Minibinder variants against a ferritin-like domain-containing protein

Target, ferritin-like domain-containing protein: MWKFLAHAESYAIDLMWDIVARFMPLNLPRAFYDDWVRIAGEEADHFNSWAHRLTELGSFYGDLTGHEGLWDAAYETRDNILARLAVVHLVHEARGLDVFPNAVQRFKKASDEVSLTIIHKNYREETTHVGAGVRWFRYVCERDGEDAIGKFHEIVPQYYKGTLKPPFNTEARDKAGMLEEWYLPLSIDNATMKGAETTKAVSVDEAAAAISNMKLESSPS

Starting binder: MYKDKRLREILAKGVTEEVLKEIIEEGLRKAKEYKKKGMLDELLEYIKEHAPAYLEVKDKLREMQ

This is the structural model for those sequences.
Amino acid sequence: MWKFLAHAESYAIDLMWDIVARFMPLNLPRAFYDDWVRIAGEEADHFNSWAHRLTELGSFYGDLTGHEGLWDAAYETRDNILARLAVVHLVHEARGLDVFPNAVQRFKKASDEVSLTIIHKNYREETTHVGAGVRWFRYVCERDGEDAIGKFHEIVPQYYKGTLKPPFNTEARDKAGMLEEWYLPLSIDNATMKGAETTKAVSVDEAAAAISNMKLESSPS
Amino acid sequence: MYKDKRLREILAKGVTEEVLKEIIEEGLRKAKEYKKKGMLDELLEYIKEHAPAYLEVKDKLREMQ
């Protein structure tokens, strides 16, 4: 139990603490720090809820094979706040929203009302995490005199290997302020020839989201 | 060096994954405490000291790999 908590706390909290730490010299408004500290606390609570639920179901968190891709993405964007926000807090975080409908259906089929209560709360909170990414990406672009959506289209291909893959959770992305014009031009349906990156990024994103919000989903299949 | 005594005590233990975890946990504990007390300016000042310490340990660990 404690090992599971420590791992997930380090995983989710580390990313939020990392953005605060790396970009402290930019002297962003207090609300920037408040948002990421809040999100770190919510991610820790999400993990604690799932770690407890796994124990009730006679399972263990710890059999998940985490990929280091998110840590590498955070490091590789360490000198560019727009790249950090675009890749980690928009592309990867919004991918986490895309898996929630499937997870909800699995719990409904199992008649698991306790897990449904947990996932609906976590889903609502995770939507606001993407919202923070959108808000701060727009803020920095406006300060720099850049068009936010155009800048997102420019930066994502520079720092993210691969294309964005459907299905997209349009409802949750819209609530977060990430309308289709952000991500559809970068998707596999809009990319000409996108190479062979379809499996790597999706698996990492799904595992990361499951660790943050629902640990059973990445156990396999 | 760092003004926060607890942070200095943690950093004195060296550059390890356990120290990195302790820095993160202490930061969350302080953030929760300051938020509960409505001391948001103090929280920001704490973060301005705590975050560089976190980053120093994290980047050193990455280099030691």

Every structure and binding outcome here was computed, and none came from a measurement.

1. Mutating binder isoleucine 47 to methionine and tyrosine 54 to arginine decreased predicted affinity relative to the starting baseline. Both sat in helix 3, where Ile47 grazed target Trp17, Val20, Met24 and Val37, while Tyr54 hydrogen-bonded to target Asp14 and lay against Trp17, Asp18 and Ala21. The variant could not be placed reliably. Losing the ring was a plausible cause, but the mutations were not separated.

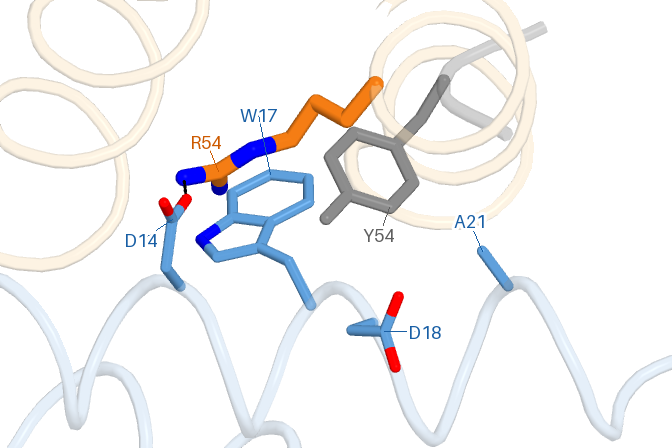
Binder tyrosine 54 (old side chain, gray) to arginine (new side chain, orange), with target Asp14, Trp17, Asp18 and Ala21 in blue. The close-ups each come from a single predicted structure, whose polar contacts are dashed; some don't hold up in repeat predictions, and the text doesn't count them.

2. With lysine 35 changed to leucine and aspartate 59 to histidine, the binder was predicted to bind far worse. Lys35, in helix 2, had only brushed target Arg38, whereas Asp59, in helix 3, had formed a salt bridge with target Arg22. No dependable complex emerged, and removal of that charge pair may have contributed.

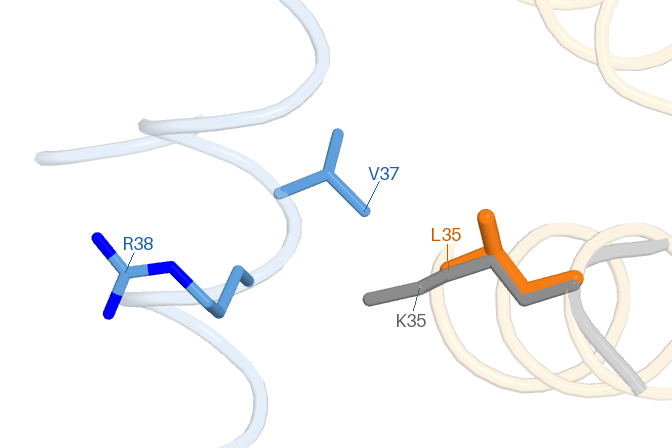
Binder lysine 35 to leucine, overlaid on the baseline pose, with target Val37 and Arg38.

3. Changing binder glycine 27 to asparagine and aspartate 41 to proline was expected to give a weaker binder. Gly27 had lightly touched target Trp17 from helix 2, and Asp41 had paired with target Arg30 from helix 3. The new binding mode was uncertain. Asparagine may have crowded the tryptophan, while proline removed a charge and could have distorted the helix.

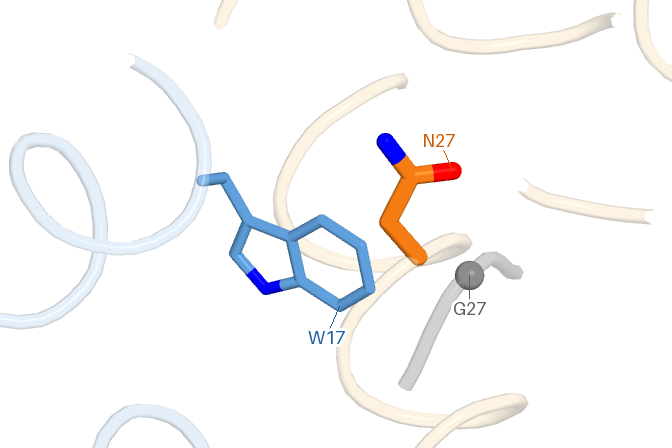
Binder glycine 27 to asparagine, with target Trp17.

4. Predicted affinity decreased on mutating binder aspartate 41 to glutamate and lysine 58 to leucine. In the baseline, Asp41 bridged to target Arg30, and Lys58 to target Asp14 and Asp18, despite the target's positive Arg22 nearby. The variant's contacts could not be assigned. Glutamate kept its charge and leucine had none, making position 58 the likelier, though unproven, cause.

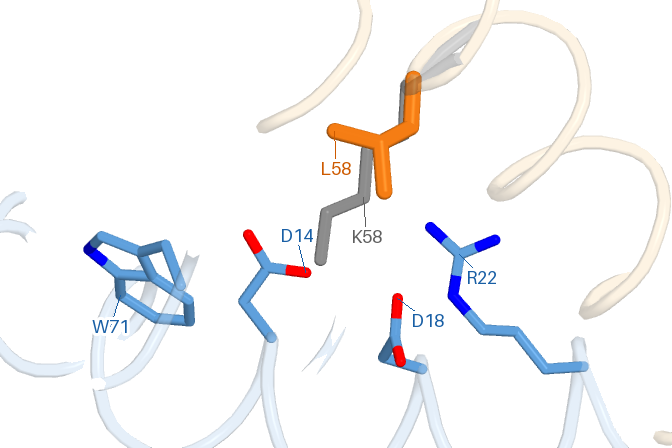
Binder lysine 58 to leucine, overlaid on the baseline pose, with target Asp14, Asp18, Arg22 and Trp71.

5. The binder mutation alanine 51 to leucine lowered predicted affinity. The alanine's methyl group had rested against target Ala21, and the leucine variant had no trustworthy placement. Two facing alanines allow helices to approach closely, so the larger side chain probably lacked room.

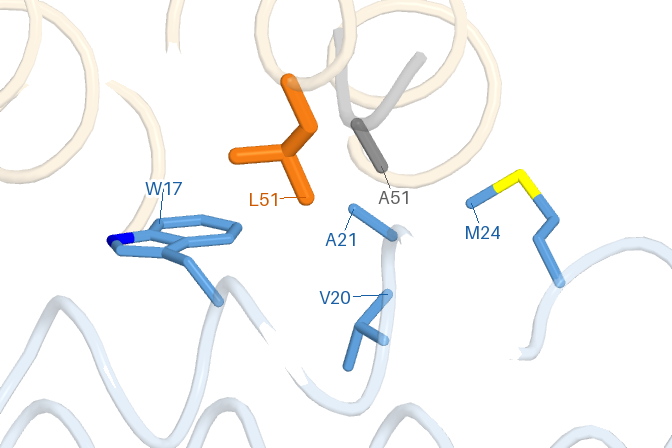
Binder alanine 51 to leucine, with target Trp17, Val20, Ala21 and Met24.

6. A variant taking binder tyrosine 54 to histidine was predicted to bind worse. Tyrosine had hydrogen-bonded to both the side chain and backbone of target Asp14. The new geometry was unresolved, but histidine's shorter reach may have prevented it from making those bonds while also covering target Trp17, Asp18 and Ala21.

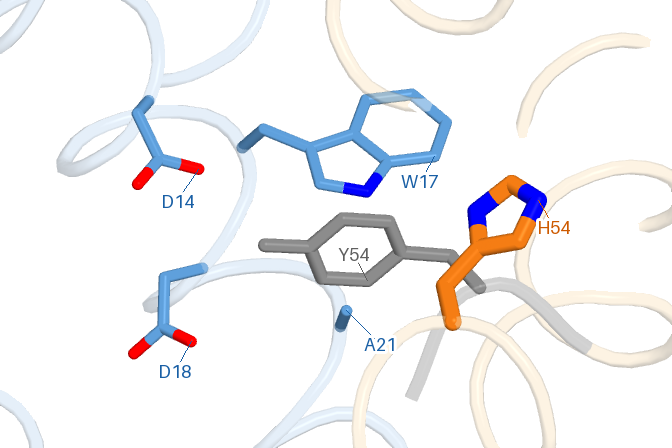
Binder tyrosine 54 to histidine, with target Asp14, Trp17, Asp18 and Ala21.

7. Mutating binder isoleucine 24 to phenylalanine produced what was expected to be a weaker binder. Ile24 had nestled against target Ile13 and Asp14 from helix 2. No reliable arrangement was found with phenylalanine, whose rigid ring may have been too bulky there. The starting design remained the baseline.

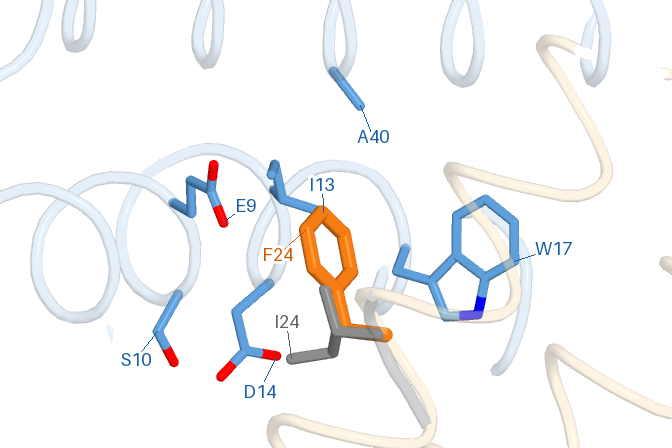
Binder isoleucine 24 to phenylalanine, overlaid on the baseline pose, with target Ile13, Asp14, Trp17 and Ala40.

8. Changing binder leucine 44 to tyrosine increased predicted affinity. In helix 3, leucine had contacted target Arg30 and Tyr33; tyrosine kept both and reached target Met24 as well. Elsewhere, binder Leu28 gained contact with target Trp17. The broader ring probably covered this patch more fully, and the variant became the baseline.

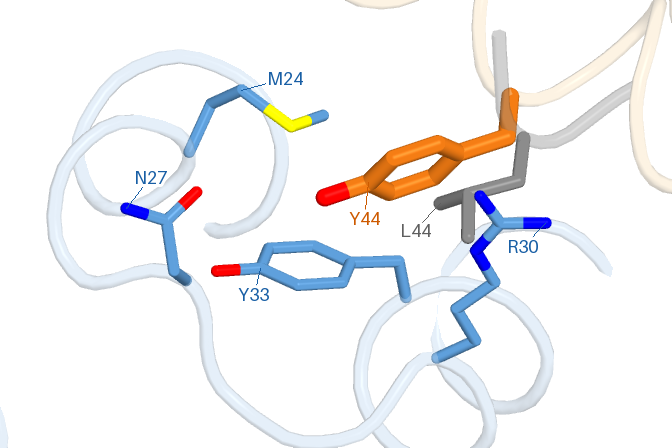
Binder leucine 44 to tyrosine, with target Met24, Asn27, Arg30 and Tyr33.

9. When binder leucine 55 was mutated to tyrosine, predicted affinity decreased sharply. Leu55 had sat against target Ala21 and Arg22, and the variant could not be positioned with confidence. The same substitution had helped at position 44, suggesting that this part of helix 3 had less space for a ring.

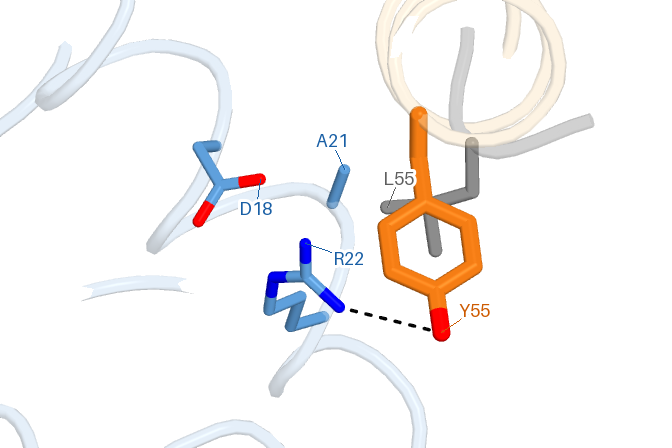
Binder leucine 55 to tyrosine, with target Asp18, Ala21 and Arg22.

10. The binder with tyrosine 54 changed to phenylalanine was predicted to bind worse. The ring still met target Trp17, Asp18 and Ala21, but its hydrogen bonds and packing with target Asp14 disappeared, as did the salt bridge from binder Lys58 to that residue. Since only a hydroxyl was removed, that group appeared to organize the polar contacts around Asp14.

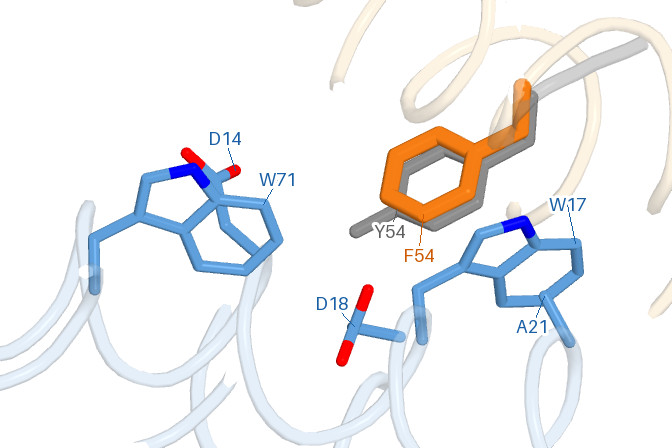
Binder tyrosine 54 to phenylalanine, with target Asp14, Trp17, Asp18 and Ala21.

11. Together, binder histidine 50 to phenylalanine and alanine 53 to glycine raised predicted affinity. Phe50 stayed against target Trp17 without histidine's hydrogen bond, and binder Tyr54 gained a hydrogen bond to the backbone of target Asp18. Position 53 had no consistent target contact before or after. A nonpolar ring may have suited the tryptophan better, though neither mutation was tested alone. Both were carried forward.

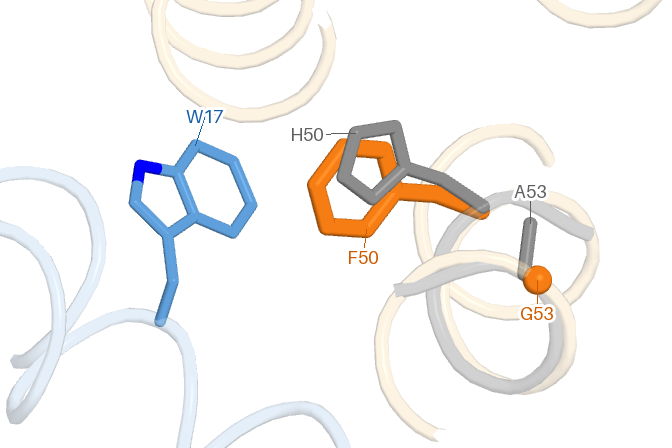
Binder histidine 50 to phenylalanine and alanine 53 to glycine, with target Trp17.

12. Taking binder tyrosine 44 to tryptophan gave a variant expected to be a stronger binder, and it became the baseline. Trp44 touched the same target residues, Met24, Arg30 and Tyr33, while binder Ile24 gained contact with target Trp17. The progression from leucine through tyrosine to tryptophan suggested that this patch rewarded a wide aromatic surface.

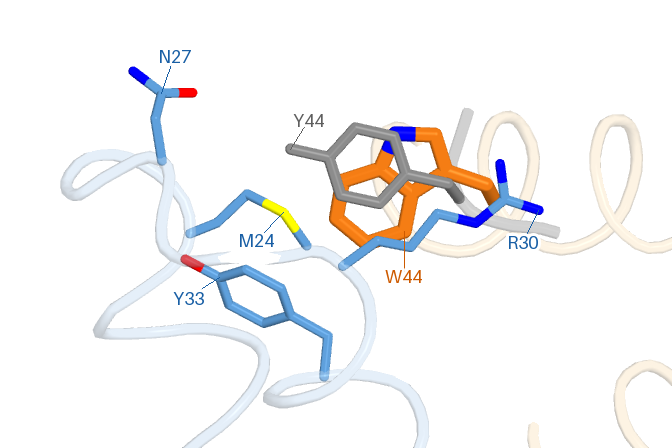
Binder tyrosine 44 to tryptophan, with target Met24, Asn27, Arg30 and Tyr33.

13. Mutating binder tyrosine 54 to asparagine caused a large decrease in predicted affinity. Asparagine only skimmed target Asp14 and Trp17, giving up the ring's packing and the hydrogen bonds to target Asp14 and Asp18. Binder Lys58 also ended up near the like charge of target Arg22. A new salt bridge from binder Lys32 to target Asp45 and contact between binder Ile47 and target Val37 evidently did not compensate.

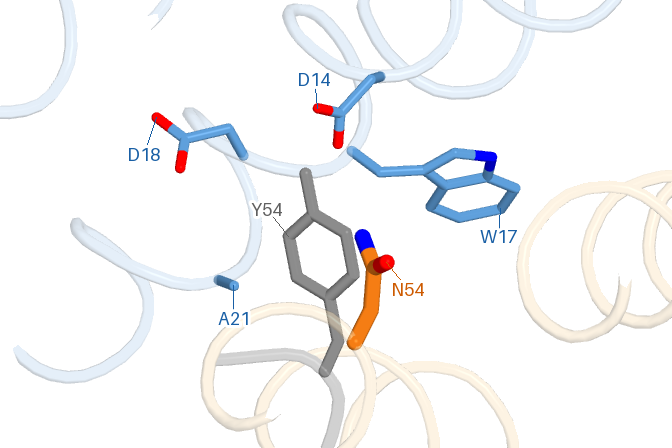
Binder tyrosine 54 to asparagine, with target Asp14, Trp17, Asp18 and Ala21.

14. The variant combining binder alanine 51 to leucine with tyrosine 54 to threonine was predicted to bind much worse. Ala51 had fitted against target Ala21, beside Tyr54 and its hydrogen bonds to target Asp14 and Asp18. No credible complex was obtained. Crowding at one position and loss of reach at the other may both have mattered.

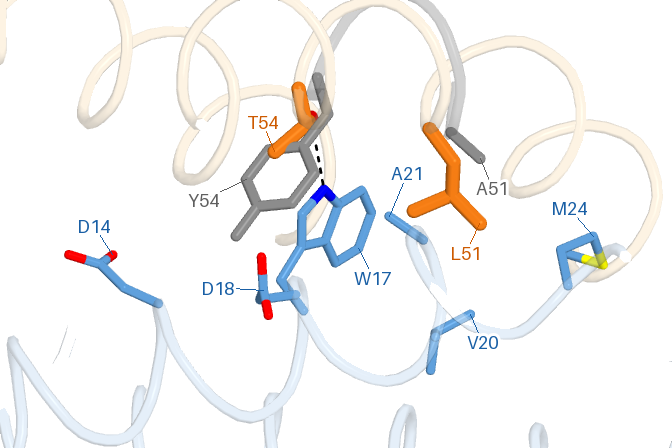
Binder tyrosine 54 to threonine and alanine 51 to leucine, with target Asp14, Trp17, Asp18, Ala21 and Met24.

15. Binder tyrosine 54 to histidine, repeated on the current baseline, greatly decreased predicted affinity. Histidine still contacted target Trp17 and Asp18 but lost the hydrogen bonds and the contact with target Ala21. Binder Leu20 and Ile47 gained contacts with target Trp71 and Trp17, respectively, while binder Ile24 left Trp17 and binder Lys58 neared target Arg22. A smaller polar ring again seemed unable to replace tyrosine.

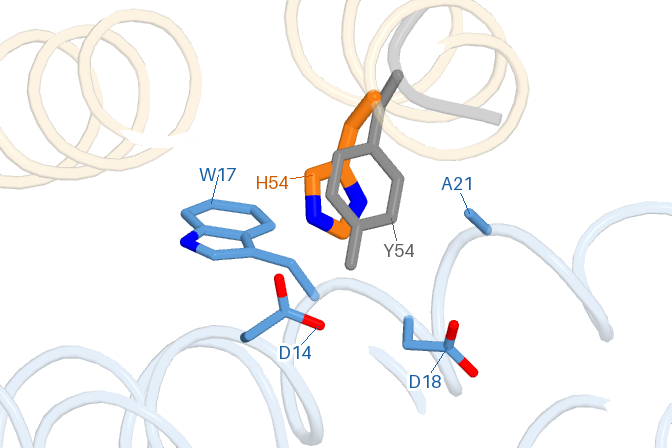
Binder tyrosine 54 to histidine, with target Asp14, Trp17, Asp18 and Ala21.

16. With isoleucine 24 mutated to valine and leucine 28 to asparagine, the binder was predicted to bind better. Val24 met target Ile13, where isoleucine had met Asp14 and Trp17. Asn28 exchanged leucine's packing against target Ile13, Trp17 and Ala40 for a hydrogen bond to Trp17. Binder Leu20, Ile47 and Tyr54 gained packing with target Trp71, Val37 and Asp14, respectively, perhaps because the helices settled differently. Both mutations entered the baseline.

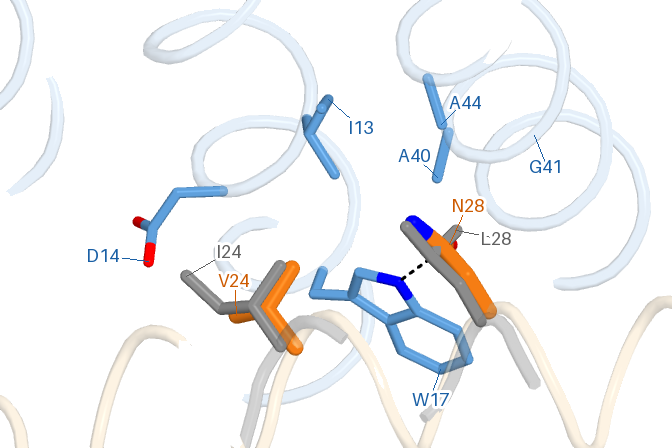
Binder leucine 28 to asparagine and isoleucine 24 to valine, with target Ile13, Asp14, Trp17 and Ala40.

17. Reverting binder asparagine 28 to leucine decreased predicted affinity. Contact with target Ile13 replaced the hydrogen bond to target Trp17. Binder Leu20 and Ile47 lost target Trp71 and Val37, although binder Lys32 gained a salt bridge with target Asp45. Because Val24 was retained, this isolated a benefit of Asn28 in that background, plausibly from its amide accepting a hydrogen bond from the indole NH.

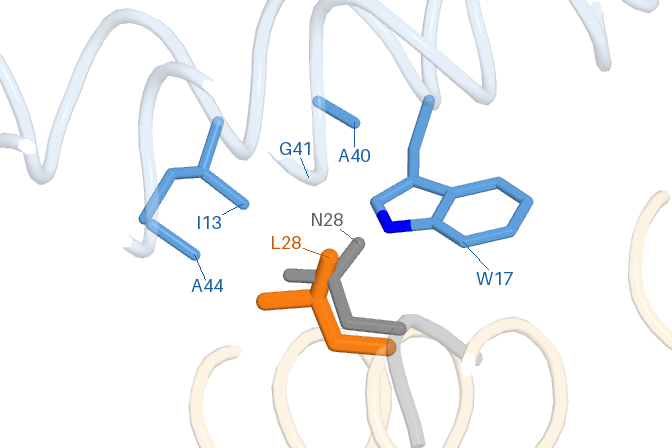
Binder asparagine 28 to leucine, with target Ile13, Trp17 and Ala40.

18. Changing binder aspartate 41 to alanine and leucine 55 to glutamine was expected to yield a far weaker binder. Ala41 made only glancing contact with target Arg30 in place of a salt bridge. Gln55 kept target Arg22 but lost Ala21, and binder Tyr54 lost its hydrogen bond to the backbone of target Asp18. The missing charge, the reduced nonpolar packing or both could have been responsible.

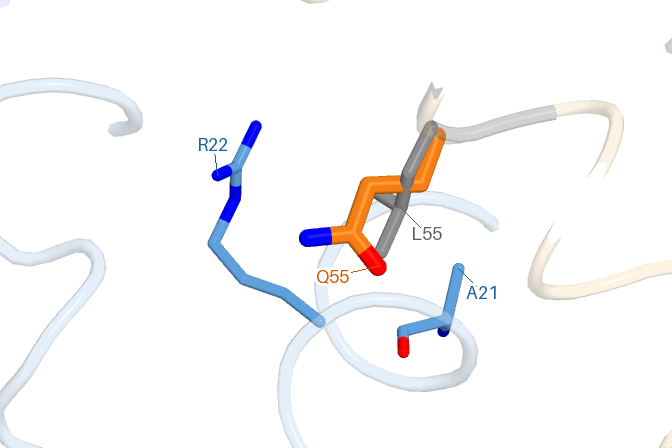
Binder leucine 55 to glutamine, with target Ala21 and Arg22.

Variant 16 was the best design overall and was predicted to bind far better than the start, from which it differed by Val24, Asn28, Trp44, Phe50 and Gly53.

Final binder: MYKDKRLREILAKGVTEEVLKEIVEEGNRKAKEYKKKGMLDELWEYIKEFAPGYLEVKDKLREMQ

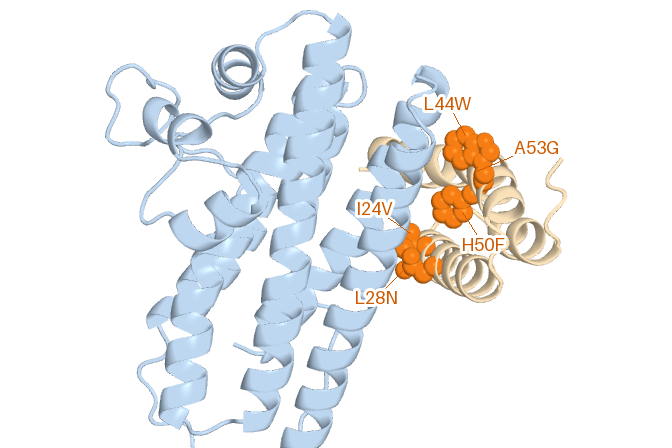
The final complex, with the target in pale blue, the binder in pale orange and side chains differing from the start as orange spheres.

The predictions favored a binder built around target Asp14, Trp17, Asp18 and Ala21. Binder Tyr54 supplied both a ring and a well-placed hydroxyl there, and no variant replacing it did as well. They also favored a large aromatic at binder position 44, against target Met24, Arg30 and Tyr33, and a hydrogen-bonding asparagine at position 28, facing target Trp17. Binder Phe50, also against Trp17, was favored together with Gly53, and Val24 together with Asn28.

Around this core, the preferred design kept salt bridges from binder Asp41 to target Arg30, Lys58 to target Asp14 and Asp18, Asp59 to target Arg22, and Arg62 to target Asp72, although none of these binder residues was mutated alone. The predictions argued against removing the hydroxyl or ring of Tyr54 and, less directly, against disrupting charge pairs. They also disfavored added bulk at binder positions 24, 51 and 55, where the best design held compact aliphatic side chains: valine against target Ile13, and alanine and leucine against target Ala21.